# A nanobody against a TonB C-terminal domain-containing protein

## The starting pose

The starting design was a nanobody of 112 residues, modelled against a TonB C-terminal domain-containing protein from Chryseobacterium. A structure prediction model supplied every structure and binding outcome described here, and none was measured.

Target sequence: MKALFLSLFCLISSFCFSQQKEEFRLVKNYYNQHRSMLSTEFKKKFDLESDSFRKASIKVDFTLFMKKMDSIENVSMIAALLKVRNTEDLQSLKSPKSLSEITTEKPFVFEKSADYPGGFNTLRQEVANLFYTDGVYTEAKTVKTDVAFIVEKDGSISNVHAQGNNFTFNRQAEIALYSISEKFSPAIIKGETVRHQLTLPLTLTIED

Starting nanobody: EVQLVESGGGLVQAGGSLRLSCVASGIIDMPPRMAWYRQPPGNERDWVATIEDRFIFFADSVKGRFTVSRDNAKNTLYLQMNSLEPEDTATYYCWDKIFNIWGQGTLVTVSS

A model of the two together, with the target as the first chain:
């Protein structure tokens, strides 16, 4: 009875963190679907036009509509971030034991460190591809942040917090990391999966 | 039809510099989101850098040594590679996100 209850509690916790990733996935899927429909209509209009000046005008319109859709999607992503943050904060107040089971770095080497499919270079590539750069406001030529996050026992991520000097870069970095498509392989100590905090350093360089 | 053609590869000694070009054809302006990738001999393709408008992300292995720029008048994306190391030996490809188009690649060989 205690083992069954403990197993159910672990499943509920994992489901809650999977639900957090679902918030960002639903937004992304919704706007990707609309982008696909829009691309089809603009391609049809472009292919039917024979005048080169009008073809160029169609491309300008397409670019403007895509930029607008990216902006609207990012508003929804910010709302998702606020919702996920509130959920995580509430969970830490309701179930301190569950959220306090973060394995801090020990003097011993992990049996297996948490890892992303294809490694951290693949993770950085995906974050860069998901990143909304128009949401970053800076006069600096280089913007840096360290994105701390927890890899859960099921390989999902939670508690994503960027710590850098640029507020808008931090928010966009958090959104991009929450939006990744793959799960981690979780960290292992003595044959047991454990929660593990990782840090992803990100640098954005601005070309003049 | 949109096409990407890389050039500027060649043999260079360690510590040297090389500038790669990626020319886009079949489009009036360069796409706003492009990237450089490389494939070392016998290995999988690795990400090098992504550019969106004026914003650039770099892979850790090249940060500080490589820069990316574009010339919209020439529809050309550049990869400036400095302080080259033998580990930078690879075929370099440019990629466009909107059309999901790859170039054919240009070989860079860095000798010690």
């Amino acid at each position: 009875m205690k083992a069954l209850f403990l197993s159910l509690f672990c499943l509920i916790s994992s489901f809650c963190f999977s639900q957090q990733k679902e918030e960002f996935r639903l937004v992304k899927n919704y706007y990707n679907q609309h982008r696909s429909m829009l691309s089809t209509e603009f391609k049809k209009k472009f292919d039917l036009e024979s005048d080169s000046f009008r073809k160029a005008s169609i491309k300008v319109d397409f670019t403007l509509f895509m930029k607008k859709m990216d902006s609207i999607e990012n508003v929804s992503m910010i709302a998702a971030l606020l919702k996920v943050r509130n959920t995580e904060d509430l969970q830490s107040l309701k179930s301190p034991k569950s959220l306090s089971e973060i394995t801090t770095e020990k003097p011993f080497v992990f049996e297996k460190s948490a890892d992303y499919p294809g490694g951290f270079n693949t993770l950085r590539q995906e974050v860069a591809n998901l990143f909304y750069t128009d949401g970053v406001y800076t006069e600096a030529k280089t913007v840096k942040t360290d994105v701390a996050f927890i890899v859960e026992k099921d390989g999902s991520i939670s508690n994503v917090h960027a710590q850098g000097n640029n507020f808008t870069f931090n928010r966009q970095a958090e959104i991009a990391l929450y939006s990744i498509s793959e799960k981690f392989s979780p960290a292992i100590i003595k044959g047991e999966t454990v929660r593990h905090q990782l840090t992803l350093p990100l640098t954005l360089t601005i070309e003049d | 039809e949109v096409q990407l053609v890389e050039s500027g590869g060649g043999l260079v000694q360690a510590g040297g510099s090389l500038r790669l070009s990626c020319v886009a054809s079949g489009i009036i302006d360069m796409p706003p989101r492009m990237a450089w990738y490389r494939q070392p001999p016998g290995n999988e393709r690795d990400w090098v850098a992504t550019i969106e408008d004026r914003f650039i992300f770099f892979a850790d292995s090249v940060k500080g040594r490589f820069t990316v720029s574009r010339d919209n008048a020439k529809n050309t994306l550049y990869l400036q590679m400095n302080s080259l190391e033998p580990e930078d030996t690879a075929t370099y490809y440019c990629w466009d996100k909107i059309f999901n188009i790859w170039g054919q690649g240009t070989l860079v060989t860095v000798s010690s």

Numbering runs sequentially along each chain, without an antibody scheme. The binder's CDR2 loop lay along a target strand, with Arg54 and Ile56 making backbone hydrogen bonds to the target's Glu207 and Thr205, and Phe55 and Phe57 packed alongside. Framework residues Tyr37, Trp47 and Asp60 met the target helix carrying Arg124, Gln125 and Ala128. Nearby, Arg33 of CDR1 and Lys97 of CDR3 hydrogen-bonded to the target backbone.

Each variant was built on the working design, the best found up to that point, and compared with it.

## The strand and the neighbouring helix

The first swap, Phe57 to Leu in CDR2, was predicted to impair binding severely. The phenylalanine had rested against the target's Ala128, Phe131 and Leu204, between helix and strand. With leucine, the model could not place the binder reliably. Leucine is hydrophobic too, so the size or flatness of the ring probably mattered.

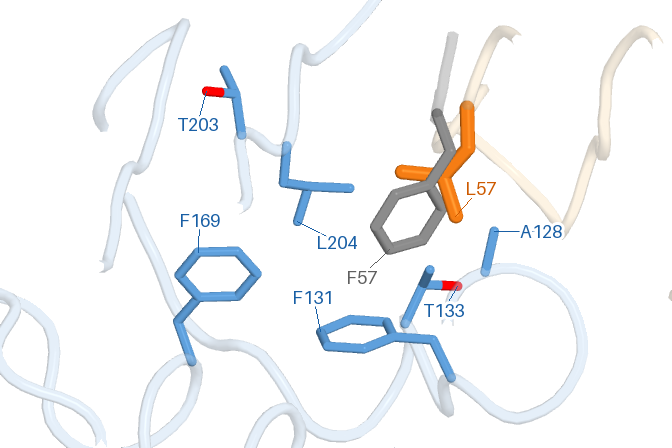
Phe57 to Leu near target Ala128, Phe131 and Leu204, with the old side chain gray, the new one orange and target residues blue. The close-ups each come from a single predicted structure, whose polar contacts are dashed; some don't hold up in repeat predictions, and the text doesn't count them.

Arg33 to Asn, in CDR1, left predicted affinity about level. Arginine had hydrogen-bonded to the backbone of target Ala128 and Asn129, whereas the shorter asparagine made no lasting contact. Binder Phe99 picked up target Phe42. Arginine's bonds apparently brought little net benefit, and the starting design stayed in place.

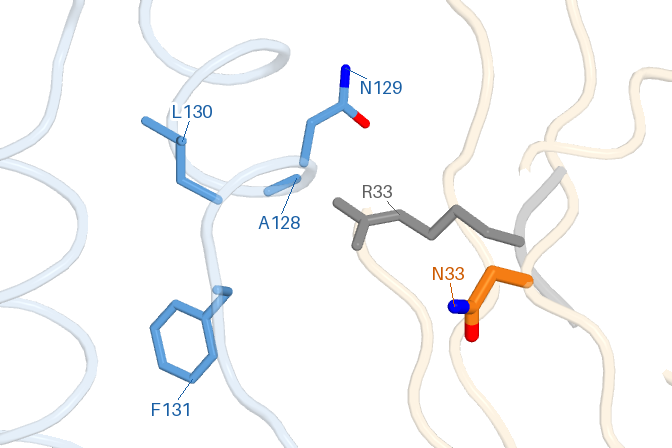
Arg33 to Asn beside target Ala128, Asn129 and Phe131.

With Arg54 to Tyr in CDR2, predicted affinity fell sharply. Arginine had lain against target Ile206 and Glu207 while its backbone paired with Glu207, and the variant had no dependable pose. A flexible, positive side chain may suit this acidic neighbourhood better than a rigid, neutral ring.

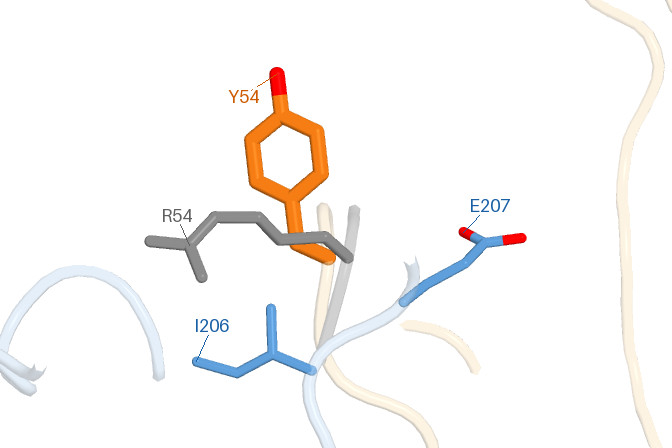
Arg54 to Tyr beside target Ile206 and Glu207.

Phe57 to Ile made the nanobody far less likely to bind, by the model. Again, no trustworthy pose emerged. A second aliphatic side chain had failed to replace the ring against target Ala128, Phe131 and Leu204, suggesting that hydrophobicity alone was insufficient.

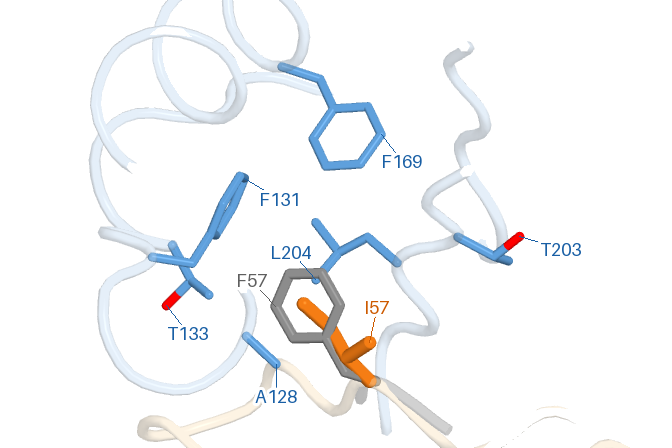
Phe57 to Ile among target Ala128, Phe131 and Leu204.

Three CDR2 swaps together, Glu52 to Leu, Phe55 to Arg and Phe57 to Trp, were predicted to be very harmful. Glu52 had only grazed target Phe131 and Thr133, while Phe55 had covered Thr133, Leu204 and Ile206. The model found no convincing arrangement for this variant. A charge on that largely nonpolar patch could have been costly, as could a larger ring at 57, but the effects could not be separated.

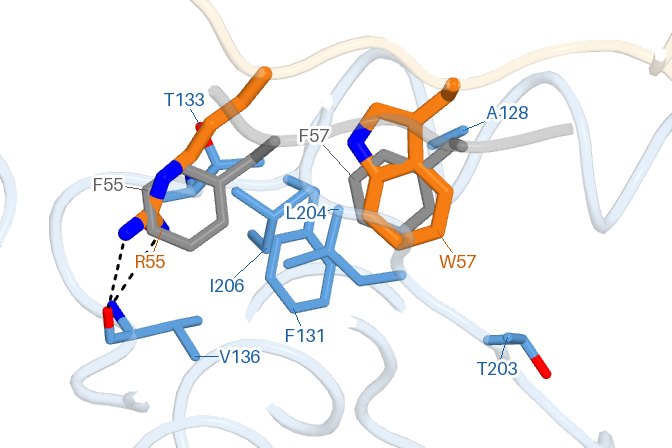
Phe55 to Arg and Phe57 to Trp near target Phe131, Thr133, Leu204 and Ile206.

Arg33 to Lys raised predicted affinity greatly. Lysine kept the hydrogen bonds to the backbone of target Ala128 and Asn129 and added one to Phe131. Elsewhere, binder Ile28 gained target Val60, and binder Asp53 lost its salt bridge to target Lys67. Backbone carbonyls at the end of a helix welcome a positive charge, and lysine's compact tip plausibly fitted among them better than arginine's broad one, while asparagine was too short and uncharged. This became the working design.

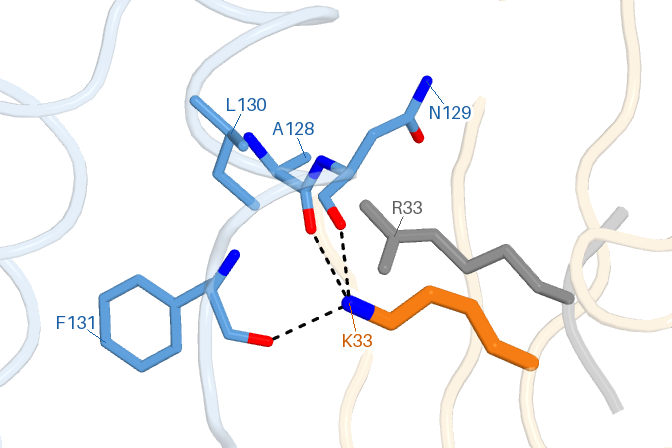
Arg33 to Lys beside target Ala128, Asn129 and Phe131.

Arg54 to Lys was predicted to be harmless but no improvement, and was not kept. Lysine preserved the packing on target Ile206 and the backbone pairing with Glu207, losing only a further hydrogen bond to Glu207's backbone. Taken with the tyrosine result, this suggested that either long, positive side chain would serve.

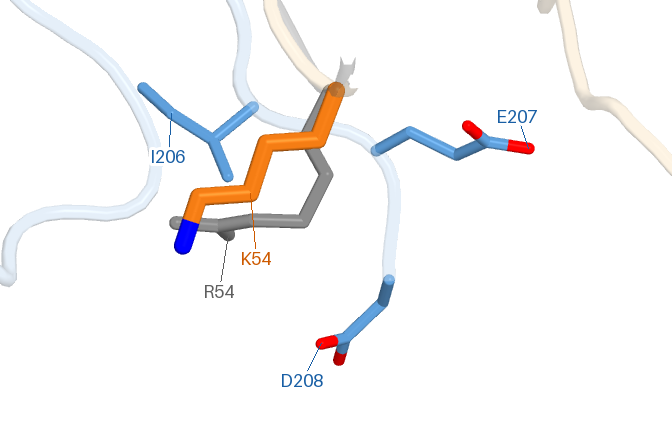
Arg54 to Lys near target Ile206, Glu207 and Asp208.

Glu52 to Leu, now on its own, sent predicted affinity steeply down. In the working design, the glutamate hydrogen-bonded to target Thr133, whereas leucine could only pack against Thr133 and Phe131. Binder Lys33 lost its bond to target Ala128 and formed a salt bridge with target Asp70, while binder Val2 and Ile28 lost contacts with target Lys59 and Val60. The glutamate may therefore have helped position Lys33 as well as making its own bond.

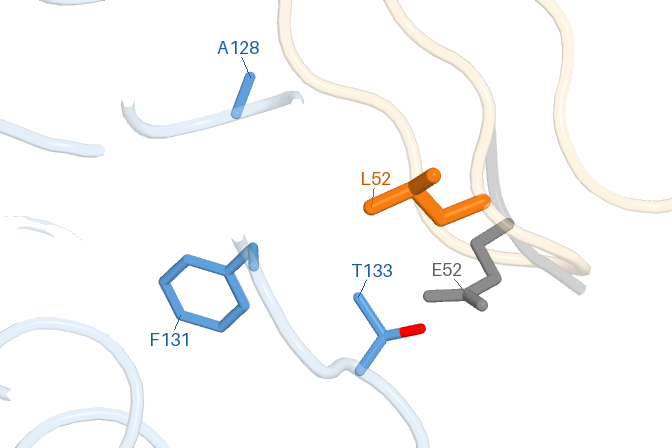
Glu52 to Leu near target Ala128, Phe131 and Thr133.

## The helical face and the CDR2 patch

Ile98 to Leu, in CDR3, was predicted to improve binding. Isoleucine had packed on target Phe62, and leucine extended that contact to Thr63 and Met66 on the same helix. Branching farther from the backbone probably let it cover more of this hydrophobic surface. Leu98 joined Lys33 in the working design.

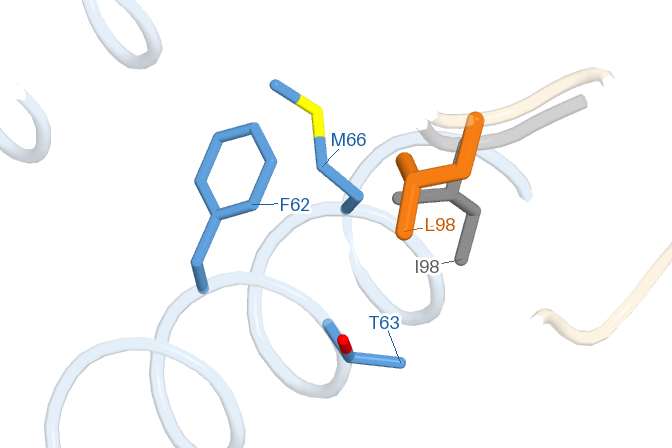
Ile98 to Leu against target Phe62, Thr63 and Met66.

The next variant combined Phe55 to Asp and Ile56 to Val in CDR2 with Phe99 to Tyr in CDR3, and its predicted affinity fell a long way. The binder adopted a different pose, in which positions 55 and 56 had no stable contacts and the backbone bond to target Thr205 was gone. Tyr99 lay against target Arg35, Ser36 and Ser39 in place of Phe62, with hydrogen bonds to target Ser39 and Asn32. Aspartate on the nonpolar patch was a plausible cause, though no swap could be singled out.

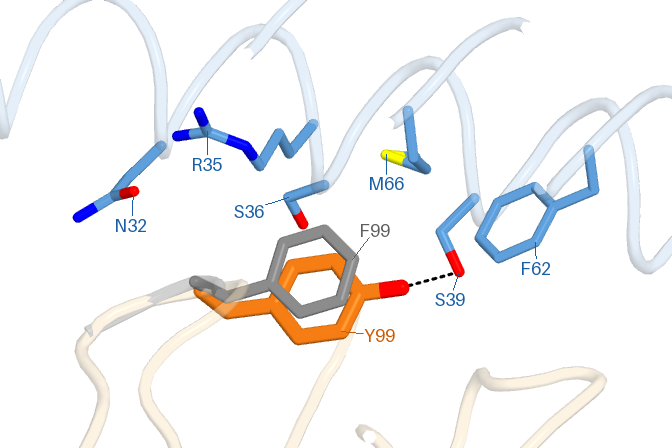
Phe99 to Tyr near target Arg35, Ser39 and Phe62, with the old binder laid onto the new pose.

Phe55 to Val, alone, was predicted to be harmful. Valine still touched target Thr133 and Leu204 but no longer reached Ile206. Binder Glu52 also came close to the like-charged target Asp70, and binder Ile28 lost target Val60, although binder Trp95 gained target Asn129. The patch seemed to need a side chain large enough to span it, so Phe55 stayed.

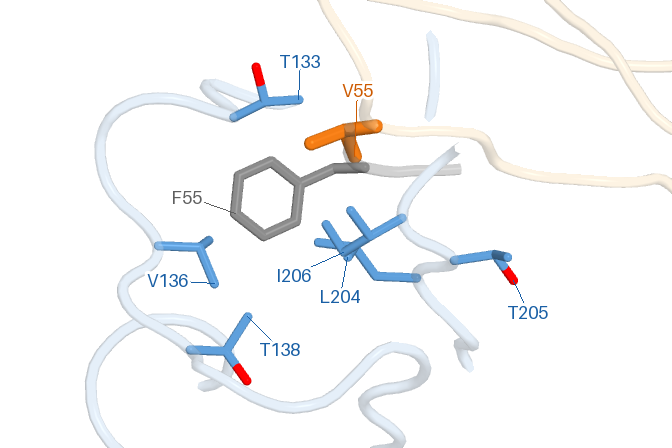
Phe55 to Val over target Thr133, Leu204 and Ile206.

Pro31 to Asn and Pro32 to Leu in CDR1, together with Phe58 to Tyr in CDR2, made the nanobody more likely to bind, by the model. Position 31 had no persistent contact before or after. Binder Pro32 had touched target Thr63, whereas Leu32 packed on Met66 and Lys67. Tyr58 settled on target Thr205, which phenylalanine had only brushed.

The binder's Glu1 and Val2 also gained contacts with target Asp47 and Lys43, though the first pair brought like charges together. Meanwhile binder Gly26 lost its backbone bond to target Lys59, and binder Ile28 left target Ala56 and Val60. Removing two prolines may have let CDR1 resettle on the helix, but the predicted gain belonged to the three swaps as a set. All three entered the working design.

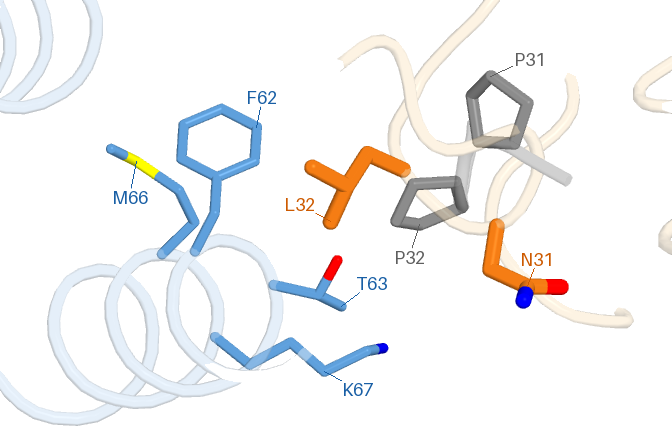
Pro31 to Asn and Pro32 to Leu near target Thr63, Met66 and Lys67.

## Around Asn129, Met66 and Lys67

Lys97 to Asn, in CDR3, made no appreciable difference to predicted binding. Lysine's hydrogen bond to the backbone of target Asn129 disappeared without replacement, and so did the like-charge approach between binder Glu1 and target Asp47. The lysine's bond appeared dispensable, but the swap offered no advantage and was left out.

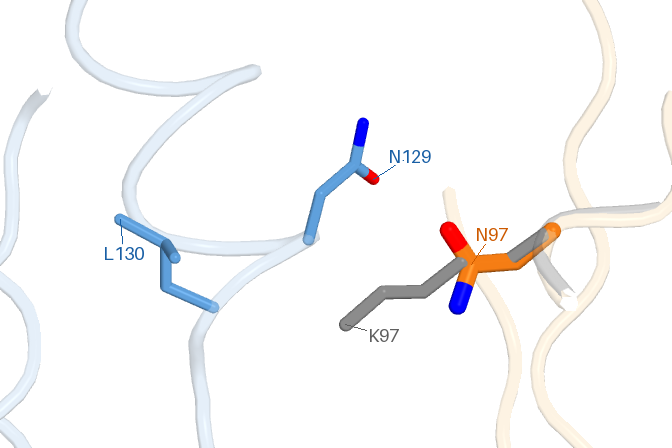
Lys97 to Asn near target Asn129 and Leu130.

Predicted affinity also held steady with Leu98 to Phe. By now, leucine touched target Arg35, Ser39, Phe62 and Met66, and the ring kept only Arg35 and Met66. Binder Leu32 gained target Phe62 and Thr63, and Lys33 gained a bond to the backbone of target Asn129, perhaps making up the difference. The working design retained leucine.

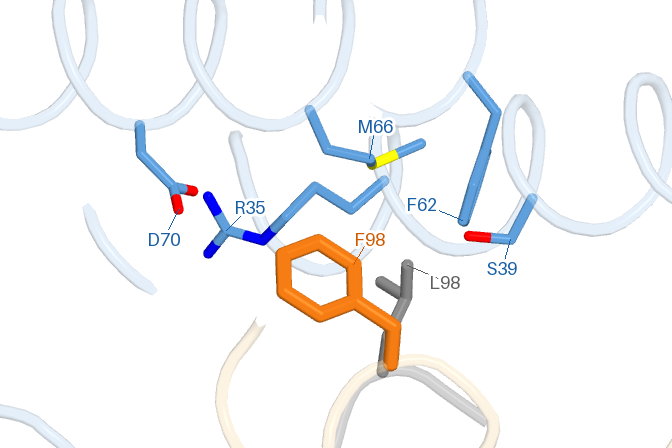
Leu98 to Phe among target Arg35, Ser39, Phe62 and Met66.

Asp53 to Asn, in CDR2, was predicted to be neutral and was not adopted. In the working design, aspartate formed a salt bridge with target Lys67 but sat near the like-charged Asp134. Asparagine hydrogen-bonded to both, and the binder added contacts with target Thr133 and Glu207. Losing an attraction and a repulsion together may have roughly cancelled out.

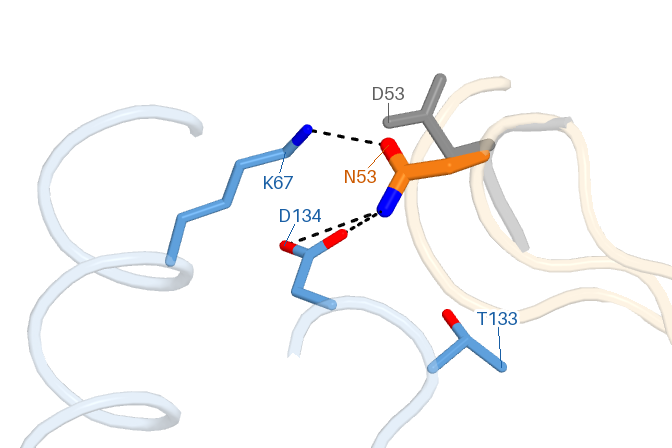
Asp53 to Asn between target Lys67 and Asp134.

## What this target wants

The best design carried five swaps: Pro31 to Asn, Pro32 to Leu, Arg33 to Lys, Phe58 to Tyr and Ile98 to Leu. It was predicted to bind far better than the start, with a confidently modelled interface.

Final nanobody: EVQLVESGGGLVQAGGSLRLSCVASGIIDMNLKMAWYRQPPGNERDWVATIEDRFIFYADSVKGRFTVSRDNAKNTLYLQMNSLEPEDTATYYCWDKLFNIWGQGTLVTVSS

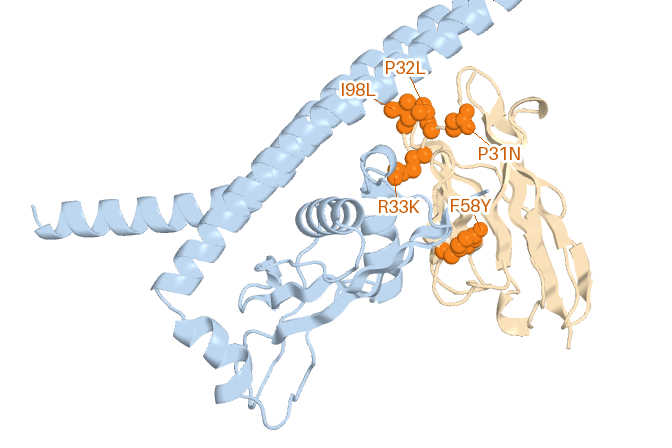
The whole final complex, with the target pale blue, the binder pale orange and side chains that differ from the start shown as orange spheres.

The predictions favored a CDR2 paired by its backbone with target Thr205 and Glu207, with phenylalanines at binder positions 55 and 57 covering the surface around target Phe131, Leu204 and Ile206. They favored lysine at 33 for the backbone of target Ala128 and Phe131, glutamate at 52 for target Thr133, and arginine or lysine at 54.

On the helical face around target Phe62 and Met66, the model preferred leucine to isoleucine at binder position 98 and accepted phenylalanine. Leu32 was favored in company with Asn31 and Tyr58, while positions 53 and 97 tolerated asparagine.

The changes to avoid, by these predictions, were smaller aliphatic side chains at binder positions 55 or 57, tyrosine at 54 and leucine at 52. Charged residues at 55 also looked unpromising, although they were tried only alongside other swaps.